The target is a phage head-tail joining protein from Sphingomonadaceae, a kind of protein that helps connect a virus's capsid to its tail. The binding site spans several strands and their neighboring loops, and the binder is an antibody Fv.

Target sequence: MRIESGKLDRRVELLAPMMKQNDIGEVLEQWCAVANFWAQRLELRTVDVARTSGTDDVARGRYLIRYRDDLSTNLRVAIDGTLYAITGIDEPDRRTMMIISVEGL

Starting design: VH: EVQLVQSGAEVKKPGESLNISCKASGYTFTDYWIAWVRQLPGKGLEWMGIIYPDDSDARYSPSFQGQVTISADKSISTAYLQWRSLKASDSAVYYCARMSESSTSFDLWGRGTLVTVSS VL: QSVLTQPPSVSGAPGQRVTISCAGSSSNIGDDNSVYWYQQLPGTAPKLLIYGNDRRPSGVPDRFSGSKSGTSASLAITGLQAEDEADYYCQSLDLSPNFPWVFGTGTKVTVL

Folding the sequences together gives this model.
């Protein structure tokens, strides 16, 4: 699989939890952007579609990106204003490219 | 040449305001997060906050929230660190650094701005 | 809360090997975290030395190597040279609901 720079057209915000204090002194968890990167939306696989049939109304996506060493299923992403959990991280070619699987929150 | 050029050393008195700058050149300023890092005399590195210049979205460490303002002017490829009222404890070297394209590491650093606050 | 602990100093003779430990927790040095290393020569800005636990940027000699195991990371310098005398910092992204960038406490390397 080869990345073509012109096809990386989706801007992704990588979100991490941060503890922030509000105006009355309460400490609240917020999900804050800590990085941004470009991605290519991929077509869902047949197995991904079959897995969702009949039960869930959750947005799903697969995105191709250049390798990053900071991704985790404990992090979230925002893409086109929509929040997603990262549910899978695959490296089809070691330390060159990654595919992230996401589900709407 | 890809670089971050920081403003020169500052000598200030407590209570004065200060705005130090970090000008990017040789790359697309709006594509990369810029962080500010403090180093107190003889001490280690402390992350203060970061900004995404394209939309001026800034994030602060809890220790610096409300103590400084981080901003960017994308028309001149420059990030800023600003104090409203300096304290003697703000005497330090302040670095700007660019976040890597492939990680949350910082692959490009300015040379630092020495800030001395004394009466 | 999150701290990356390094020894305050290490030393070695020219040509020797030294190692610098970076001790963390599962939220900042674990299976899902990468560790970065910076070199700060006296009177200069930090420079990225290692990323992705064990990868070197262009221009960094192969006598610098990184590794990660469990909740700890290590930087090794082989063939120690006088110009390696510097401060070294580890760094990671903390994945707990906490402050995400965590620098290590720093290690001074002295060449004897």
């Amino acid at each position: 699989m080869r990345i073509e720079s012109g096809k990386l057209d989706r801007r992704v915000e990588l979100l991490a939890p941060m503890m922030k204090q509000n105006d009355i002194g309460e400490v609240l968890e917020q999900w804050c952007a800590v990085a941004n990167f470009w991605a290519q939306r991929l077509e869902l696989r047949t197995v991904d579609v079959a897995r969702t049939s009949g039960t869930d109304d959750v947005a799903r996506g697969r995105y191709l990106i250049r390798y990053r060493d900071d991704l985790s299923t404990n992090l979230r992403v925002a893409i086109d204003g929509t929040l997603y959990a990262i549910t899978g991280i695959d490296e089809p070619d070691r330390r060159t490219m990654m595919i992230i699987s996401v589900e709407g929150l | 040449e890809v670089q971050l050029v920081q403003s020169g050393a500052e000598v200030k008195k407590p209570g004065e305001s200060l705005n130090i700058s970090c000008k990017a050149s040789g790359y697309t300023f709006t594509d990369y997060w810029i962080a500010w890092v403090r180093q107190l005399p003889g001490k280690g590195l402390e992350w203060m906050g970061i900004i995404y210049p394209d939309d001026s979205d800034a994030r602060y460490s809890p220790s610096f929230q409300g103590q400084v303002t981080i901003s960017a002017d994308k028309s001149i490829s420059t990030a800023y660190l600003q104090w409203r009222s300096l304290k003697a404890s703000d005497s330090a070297v302040y670095y700007c650094a660019r976040m890597s394209e492939s990680s949350t590491s910082f692959d490009l650093w300015g040379r630092g701005t020495l800030v001395t606050v004394s009466s | 809360q999150s701290v990356l602990t390094q020894p305050p100093s290490v030393s070695g003779a020219p040509g020797q090997r030294v190692t610098i430990s970076c001790a963390g927790s599962s939220s900042n040095i674990g299976d899902d975290n990468s560790v970065y290393w910076y070199q700060q020569l006296p009177g200069t800005a930090p420079k990225l030395l290692i990323y992705g636990n064990d990868r070197r940027p262009s221009g960094v000699p192969d006598r610098f190597s990184g590794s990660k195991s469990g909740t700890s990371a290590s930087l090794a310098i082989t063939g120690l040279q006088a110009e390696d005398e510097a401060d070294y910092y580890c760094q990671s992204l903390d994945l707990s609901p906490n402050f995400p960038w965590v620098f290590g406490t720093g290690t001074k390397v002295t060449v004897l």

All structures and outcomes here are computed, with designs judged by predicted scores instead of measured affinities. Numbering is sequential along each chain. HC and LC mark the antibody's heavy and light chains, and unmarked residues belong to the target.

## Mutant 1: conservative swaps

What comes of HC Y52F + HC E101D + LC R55K? HC Tyr52 hydrogen-bonds to Arg11 and touches Asn36, HC Glu101 makes a backbone hydrogen bond with Arg68, and LC Arg55 lies against the like-charged Arg95.

The mutant scores below the starting design. It yields no reliable pose, so the cause stays hidden.

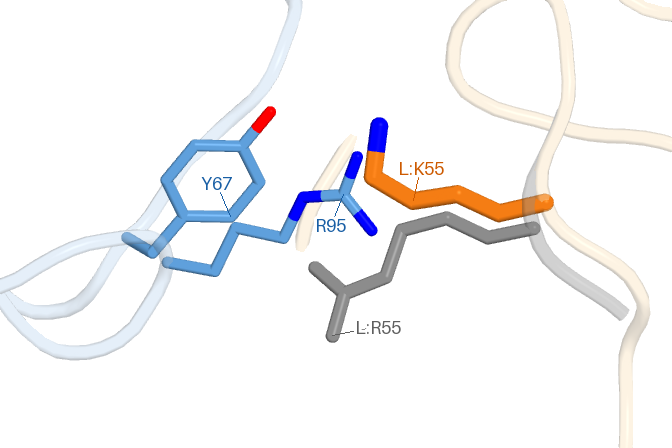
LC R55K near Tyr67 and Arg95, with the old side chain gray, the new one orange and target residues blue. Dashes in these pictures mark polar contacts in a single prediction; the text follows the consensus of the predictions, so the two can differ.

## Mutant 2: both CDR3 loops

How does HC S102G + LC N98F fare? HC Ser102 shares a backbone-to-backbone hydrogen bond with Asp69, while LC Asn98 grazes Met18 and Met19.

This pair is expected to enhance affinity and is carried forward. Glycine keeps the bond, which needs no side chain, and LC Phe98 rests against Met19 and Lys20. The added nonpolar contact may help, though neither edit is tested alone.

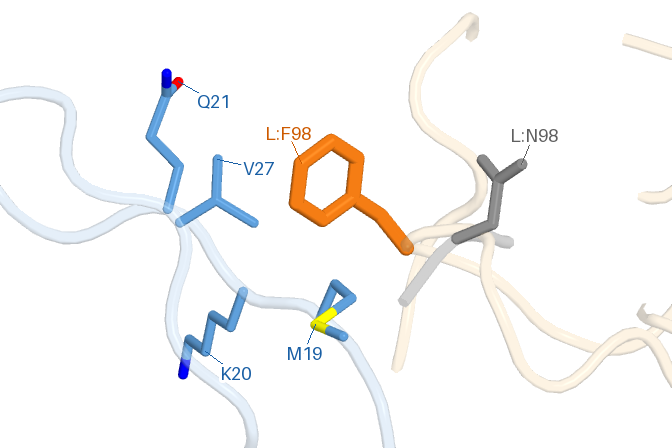
LC N98F beside Met19 and Lys20, with the old binder laid onto the new pose.

## Mutant 3: two amides

What about LC S34N + LC P100Q? LC Ser34 sits against Asp69 and hydrogen-bonds to its backbone, and LC Pro100 contacts Met18.

The result is far inferior by the score to the best design so far, with no dependable pose. Either contact may be disrupted.

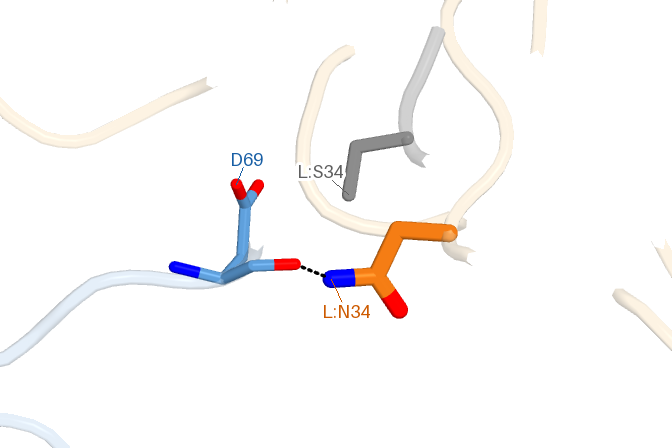
LC S34N beside Asp69.

## Mutant 4: positive charges

How does the site take HC M99L + HC G102K + LC S34R? HC Met99 touches Ala35, and the other two bond to Asp69's backbone.

The edits are computed to be strongly unfavorable, and no trustworthy pose emerges. Positive charges might seem to suit an aspartate, but these long side chains may not fit.

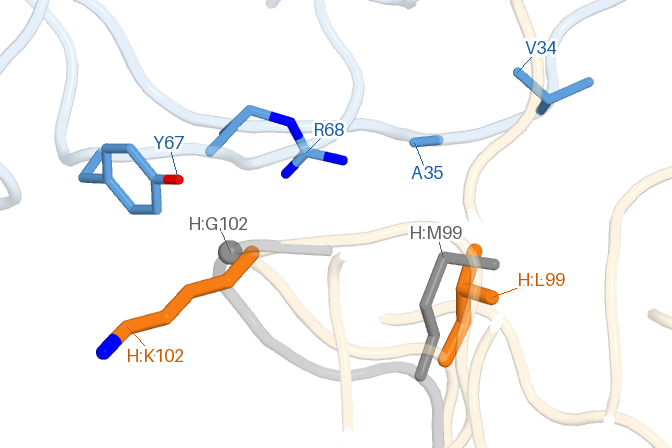
HC G102K and HC M99L with Val34, Ala35, Tyr67 and Arg68.

## Mutant 5: glutamates and a ring

What follows from HC Y32E + HC G102Y + LC L95E? HC Tyr32 brushes Arg11, HC Gly102 bonds to Asp69, and LC Leu95 skims Ala16, Pro17 and Met18.

This mutant scores far below the best design so far and has no settled pose. Crowding at HC 102 or charge beside nonpolar residues could be responsible.

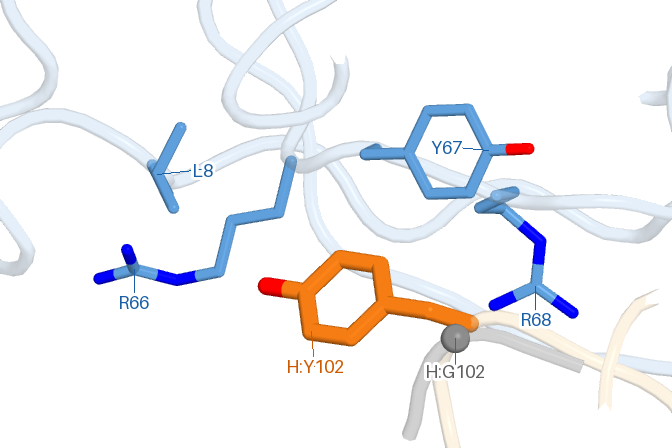
HC G102Y near Arg66, Tyr67 and Arg68, laid onto the earlier design's pose.

## Mutant 6: light-chain CDR3

What does LC L95V + LC F98M + LC P100W do? LC Leu95 makes only glancing contacts, LC Phe98 meets Met19 and Lys20, and LC Pro100 meets Met18.

It gives a poorer predicted binder. LC Val95 reaches Leu75 and LC Met98 touches Met18 and Met19, but LC Trp100 finds no stable partner and LC Trp101 leaves Val34. Those losses may outweigh the gains.

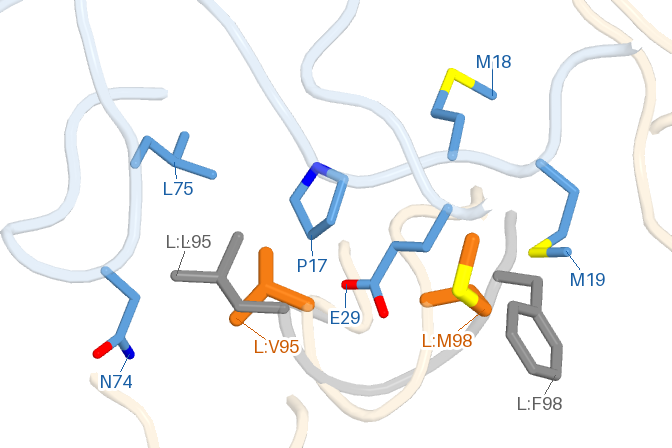
LC F98M and LC L95V near Met18, Met19 and Leu75, with the old binder laid onto the new pose.

## Mutant 7: both CDR2 loops

How does HC R59F + LC G52E + LC R55Y compare? HC Arg59 touches Cys32, LC Gly52 bonds to Asp69 through backbone, and LC Arg55 contacts Tyr67 and Arg95.

Affinity is expected to fall sharply, and the pose is unresolved. A glutamate beside Asp69 plausibly brings repulsion.

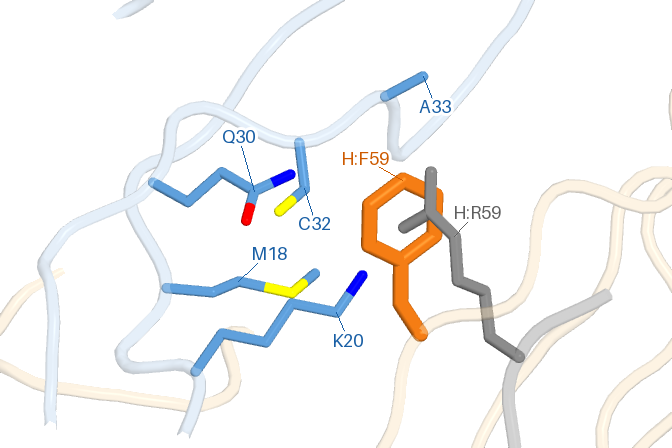
HC R59F near Met18, Lys20 and Cys32.

## Mutant 8: backbone contacts

What happens with HC E101S + HC G102R + LC G52P? All three original residues make backbone hydrogen bonds, the first with Arg68 and the others with Asp69.

The mutant is inferior by the score. HC Ser101 keeps its bond, but both Asp69 bonds go, as does LC Asp54's salt bridge to Arg95. Proline has no backbone NH to donate, and HC Arg102 approaches Arg66, which probably repels it.

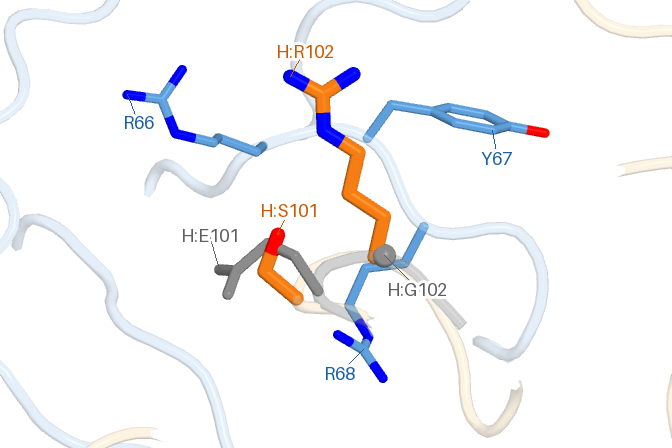
HC G102R and HC E101S with Arg66, Tyr67 and Arg68.

## Mutant 9: aromatic rings

Where does HC Y52F + HC R59H + LC L93F land? HC Tyr52 contacts Arg11 and Asn36, HC Arg59 touches Cys32, and LC Leu93 has no consistent partner.

It is a better predicted binder and becomes the best design so far. HC His59 nestles against Met18, Lys20 and Cys32, hydrogen-bonding to Lys20 and Ala33's backbone. LC Phe93 reaches Ala16 and Val34, while HC Phe52 keeps only Asn36. Fuller coverage of the strands likely outweighs the lost Arg11 bond.

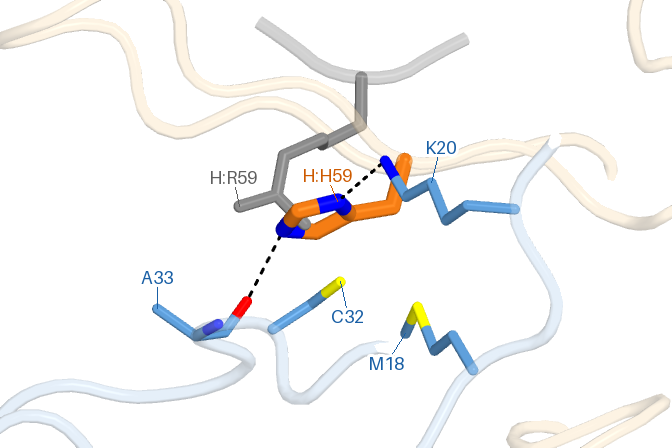
HC R59H among Met18, Lys20, Cys32 and Ala33.

## Mutant 10: around Asp69

What is the effect of HC I50L + HC G102F + LC Y36H? HC Ile50 grazes Val34, while HC Gly102 and LC Tyr36 both hydrogen-bond to Asp69.

The combination is computed to be highly unfavorable. No reliable pose forms, perhaps because two Asp69 partners change at once.

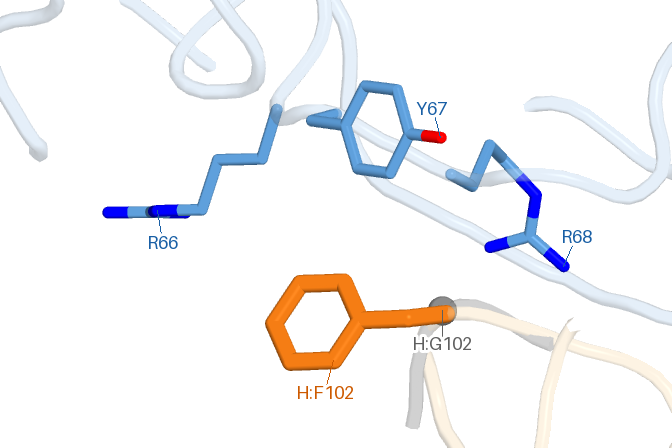
HC G102F near Arg66, Tyr67 and Arg68.

## Mutant 11: facing the loop

And HC T104L + LC Y36H + LC L95W? These positions touch Asp70, Asp69 and Leu75, respectively.

The mutant scores well below the best design so far. HC Leu104 still meets Asp70, but LC His36 and LC Trp95 only brush the target. Histidine seems too short to replace tyrosine's bond to Asp69.

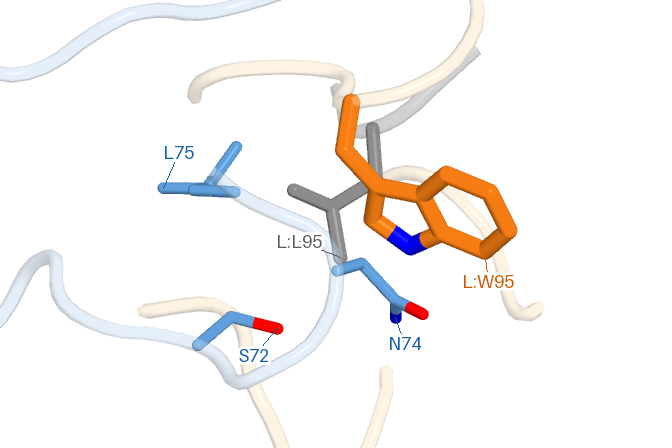
LC L95W near Ser72, Asn74 and Leu75.

## Mutant 12: strands and loop

What does HC H59R + LC S34V + LC P100E bring? HC His59 bonds to Lys20 and Ala33, LC Ser34 bonds to Asp69, and LC Pro100 touches Met18.

A large loss of affinity is predicted, without a credible pose. Valine lacks serine's hydroxyl, and glutamate is a doubtful partner for methionine.

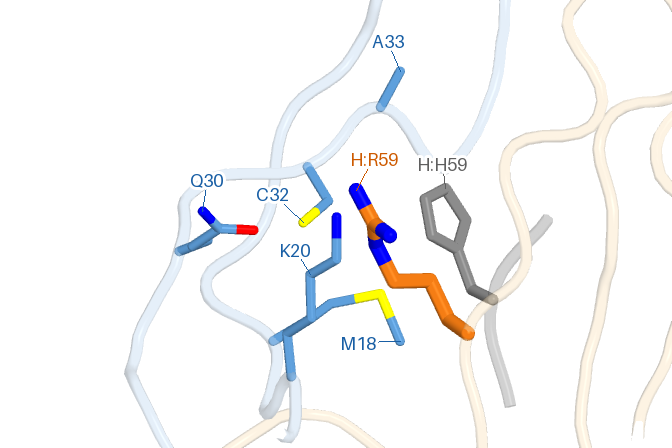
HC H59R near Met18, Lys20, Cys32 and Ala33.

## Mutant 13: smaller side chains

How does HC W33I + HC F52S + LC W101Y perform? HC Trp33 covers Ala33 to Ala35 and bonds to Asn36, HC Phe52 touches Asn36, and LC Trp101 contacts Met18 and Val34.

It is a much poorer predicted binder. The pose shifts, and although LC Tyr101 bonds to Val34's backbone, HC Ile33 makes no bond to Asn36 and HC Ser52 hardly reaches it. The smaller residues probably support this strand less well.

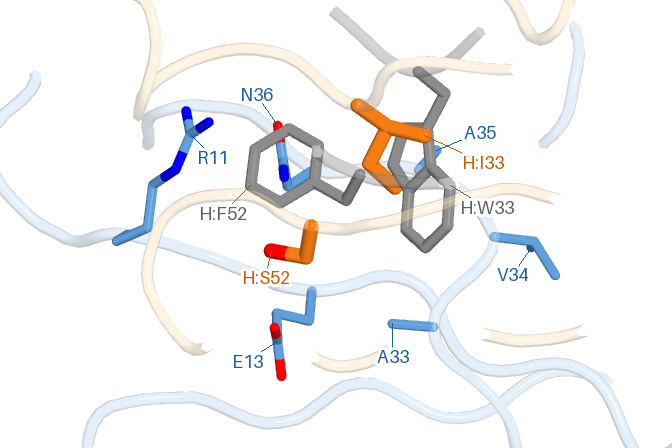
HC W33I and HC F52S along Ala33 to Asn36.

## Mutant 14: mixed sizes

What about HC F52W + HC G102N + LC S34A? HC Phe52 rests against Asn36, and the other two bond to Asp69's backbone.

This set is far inferior by the score. HC Trp52 still touches Asn36, but HC Trp33's bond there disappears, along with both bonds to Asp69's backbone. Smallness alone appears insufficient at LC 34.

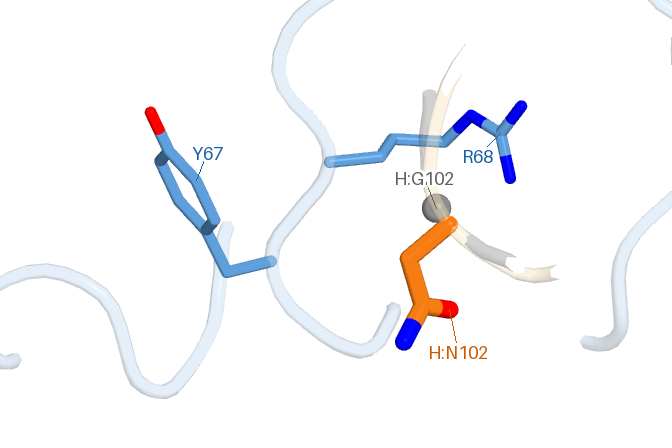
HC G102N beside Tyr67 and Arg68.

## Mutant 15: lysine and arginine

What results from HC H59K + HC S103N + LC P97R? HC His59 bonds to Lys20, HC Ser103 skims Arg68 to Asp70, and LC Pro97 lies along Pro17 to Met19, pairing backbones with Met19.

The edits are expected to reduce affinity greatly, and no dependable pose appears. Added positive charge near Lys20 is one suspect.

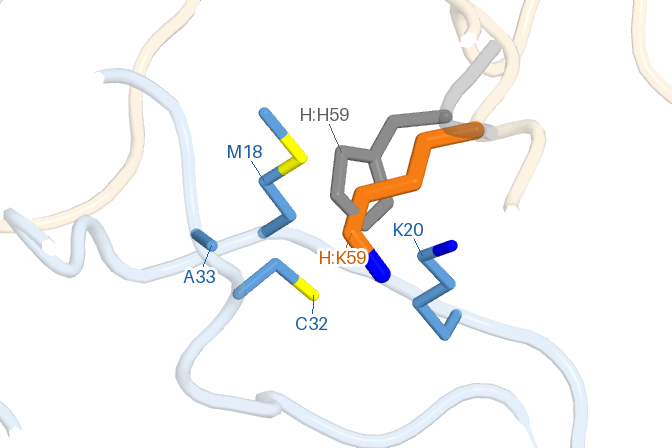
HC H59K near Lys20 and Cys32, laid onto the earlier design's pose.

## Mutant 16: aliphatic and acidic

How does HC T104I + LC G52E + LC F98L rank? The original residues contact Asp70, Asp69 and Met19, respectively.

It falls far below the best design so far, with an uncertain pose. LC G52E is shared with mutant 7, again suggesting a conflict with Asp69.

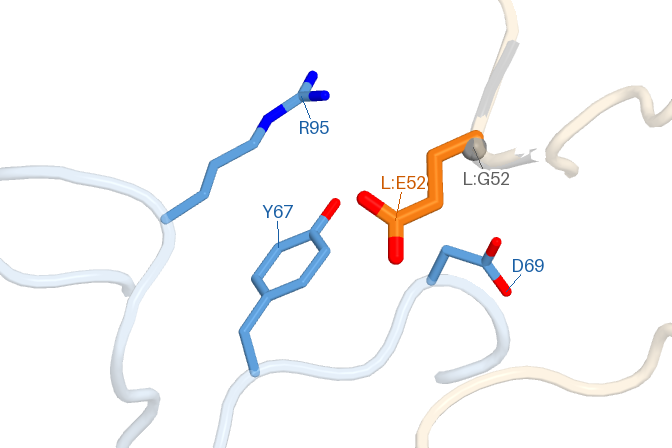
LC G52E near Tyr67, Asp69 and Arg95, laid onto the earlier design's pose.

## Mutant 17: moving aspartates

What comes of HC H59D + HC S103D + LC D54H? HC His59 sits among Met18, Lys20 and Cys32, HC Ser103 grazes Arg68 to Asp70, and LC Asp54 forms a salt bridge with Arg95.

This is computed to be very unfavorable, with no reliable pose. Aspartate might complement Lys20 but gives up the ring, and HC Asp103 may repel the acidic loop.

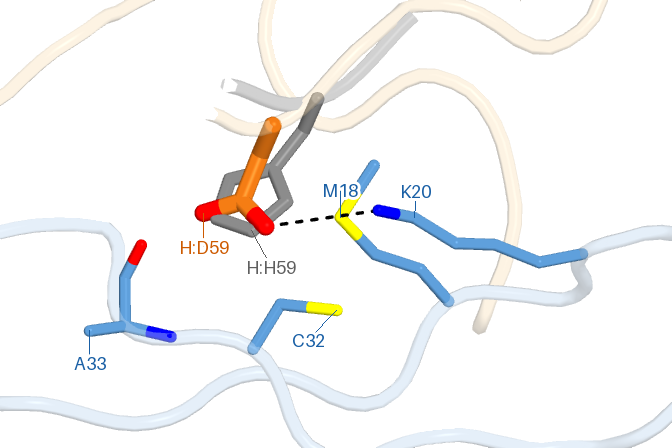
HC H59D near Met18, Lys20 and Cys32.

## Mutant 18: along the strands

What does HC W33R + HC A58T + LC F99L do? HC Trp33 covers Ala33 to Ala35 and bonds to Asn36, HC Ala58 has a backbone bond with Lys20, and LC Phe99 has no lasting contact.

The mutant is superior by the score and is kept. HC Arg33 retains Val34, Ala35 and the Asn36 bond, HC Thr58 keeps its bond, and LC Leu99 stays free. HC His59 loses its Ala33 bond, but HC Asp57 gains a salt bridge to Lys20 and framework HC Gln65 bonds to Gln21. These indirect gains may explain the result.

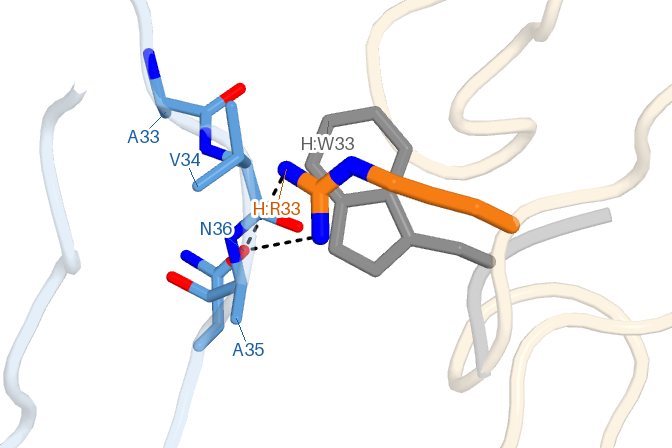
HC W33R along Ala33 to Asn36.

## What the target wants

Mutant 18, which includes the edits of mutants 2 and 9, is the best overall. It scores far above the start and has a confidently predicted interface.

Final design: VH: EVQLVQSGAEVKKPGESLNISCKASGYTFTDYRIAWVRQLPGKGLEWMGIIFPDDSDTHYSPSFQGQVTISADKSISTAYLQWRSLKASDSAVYYCARMSEGSTSFDLWGRGTLVTVSS VL: QSVLTQPPSVSGAPGQRVTISCAGSSSNIGDDNSVYWYQQLPGTAPKLLIYGNDRRPSGVPDRFSGSKSGTSASLAITGLQAEDEADYYCQSFDLSPFLPWVFGTGTKVTVL

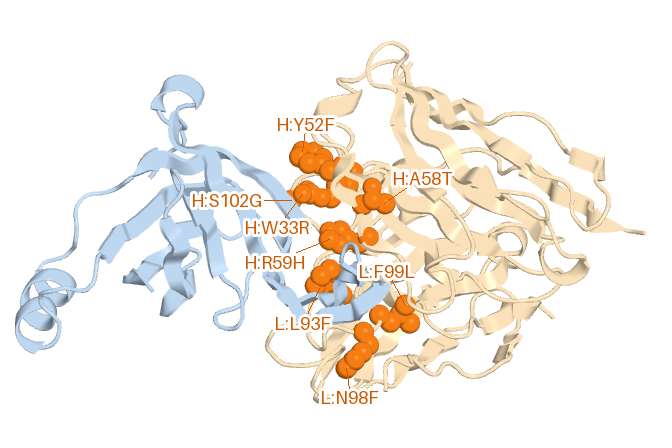
The final complex, with the target pale blue, the binder pale orange and side chains that differ from the start as orange spheres.

The predictions favor surrounding Asp69 with hydrogen bonds, from glycines at HC 102 and LC 52 and hydroxyl-bearing HC Ser103, LC Ser34 and LC Tyr36. On the strands, they favor nonpolar cover for Ala16 to Met19 and Val34, supplied by LC Phe93, Pro97, Phe98, Pro100 and Trp101. HC 59 appears to suit histidine's compact polar ring, and HC 33 a large residue able to bond to Asn36. HC Asp57 and HC Glu101 add salt bridges to Lys20 and Arg68.

The predictions disfavor bulk at HC 102, acids near Asp69 and Asp70, and losing the hydroxyls at LC 34 and LC 36. Every mutant combines several edits, so these preferences remain inferences.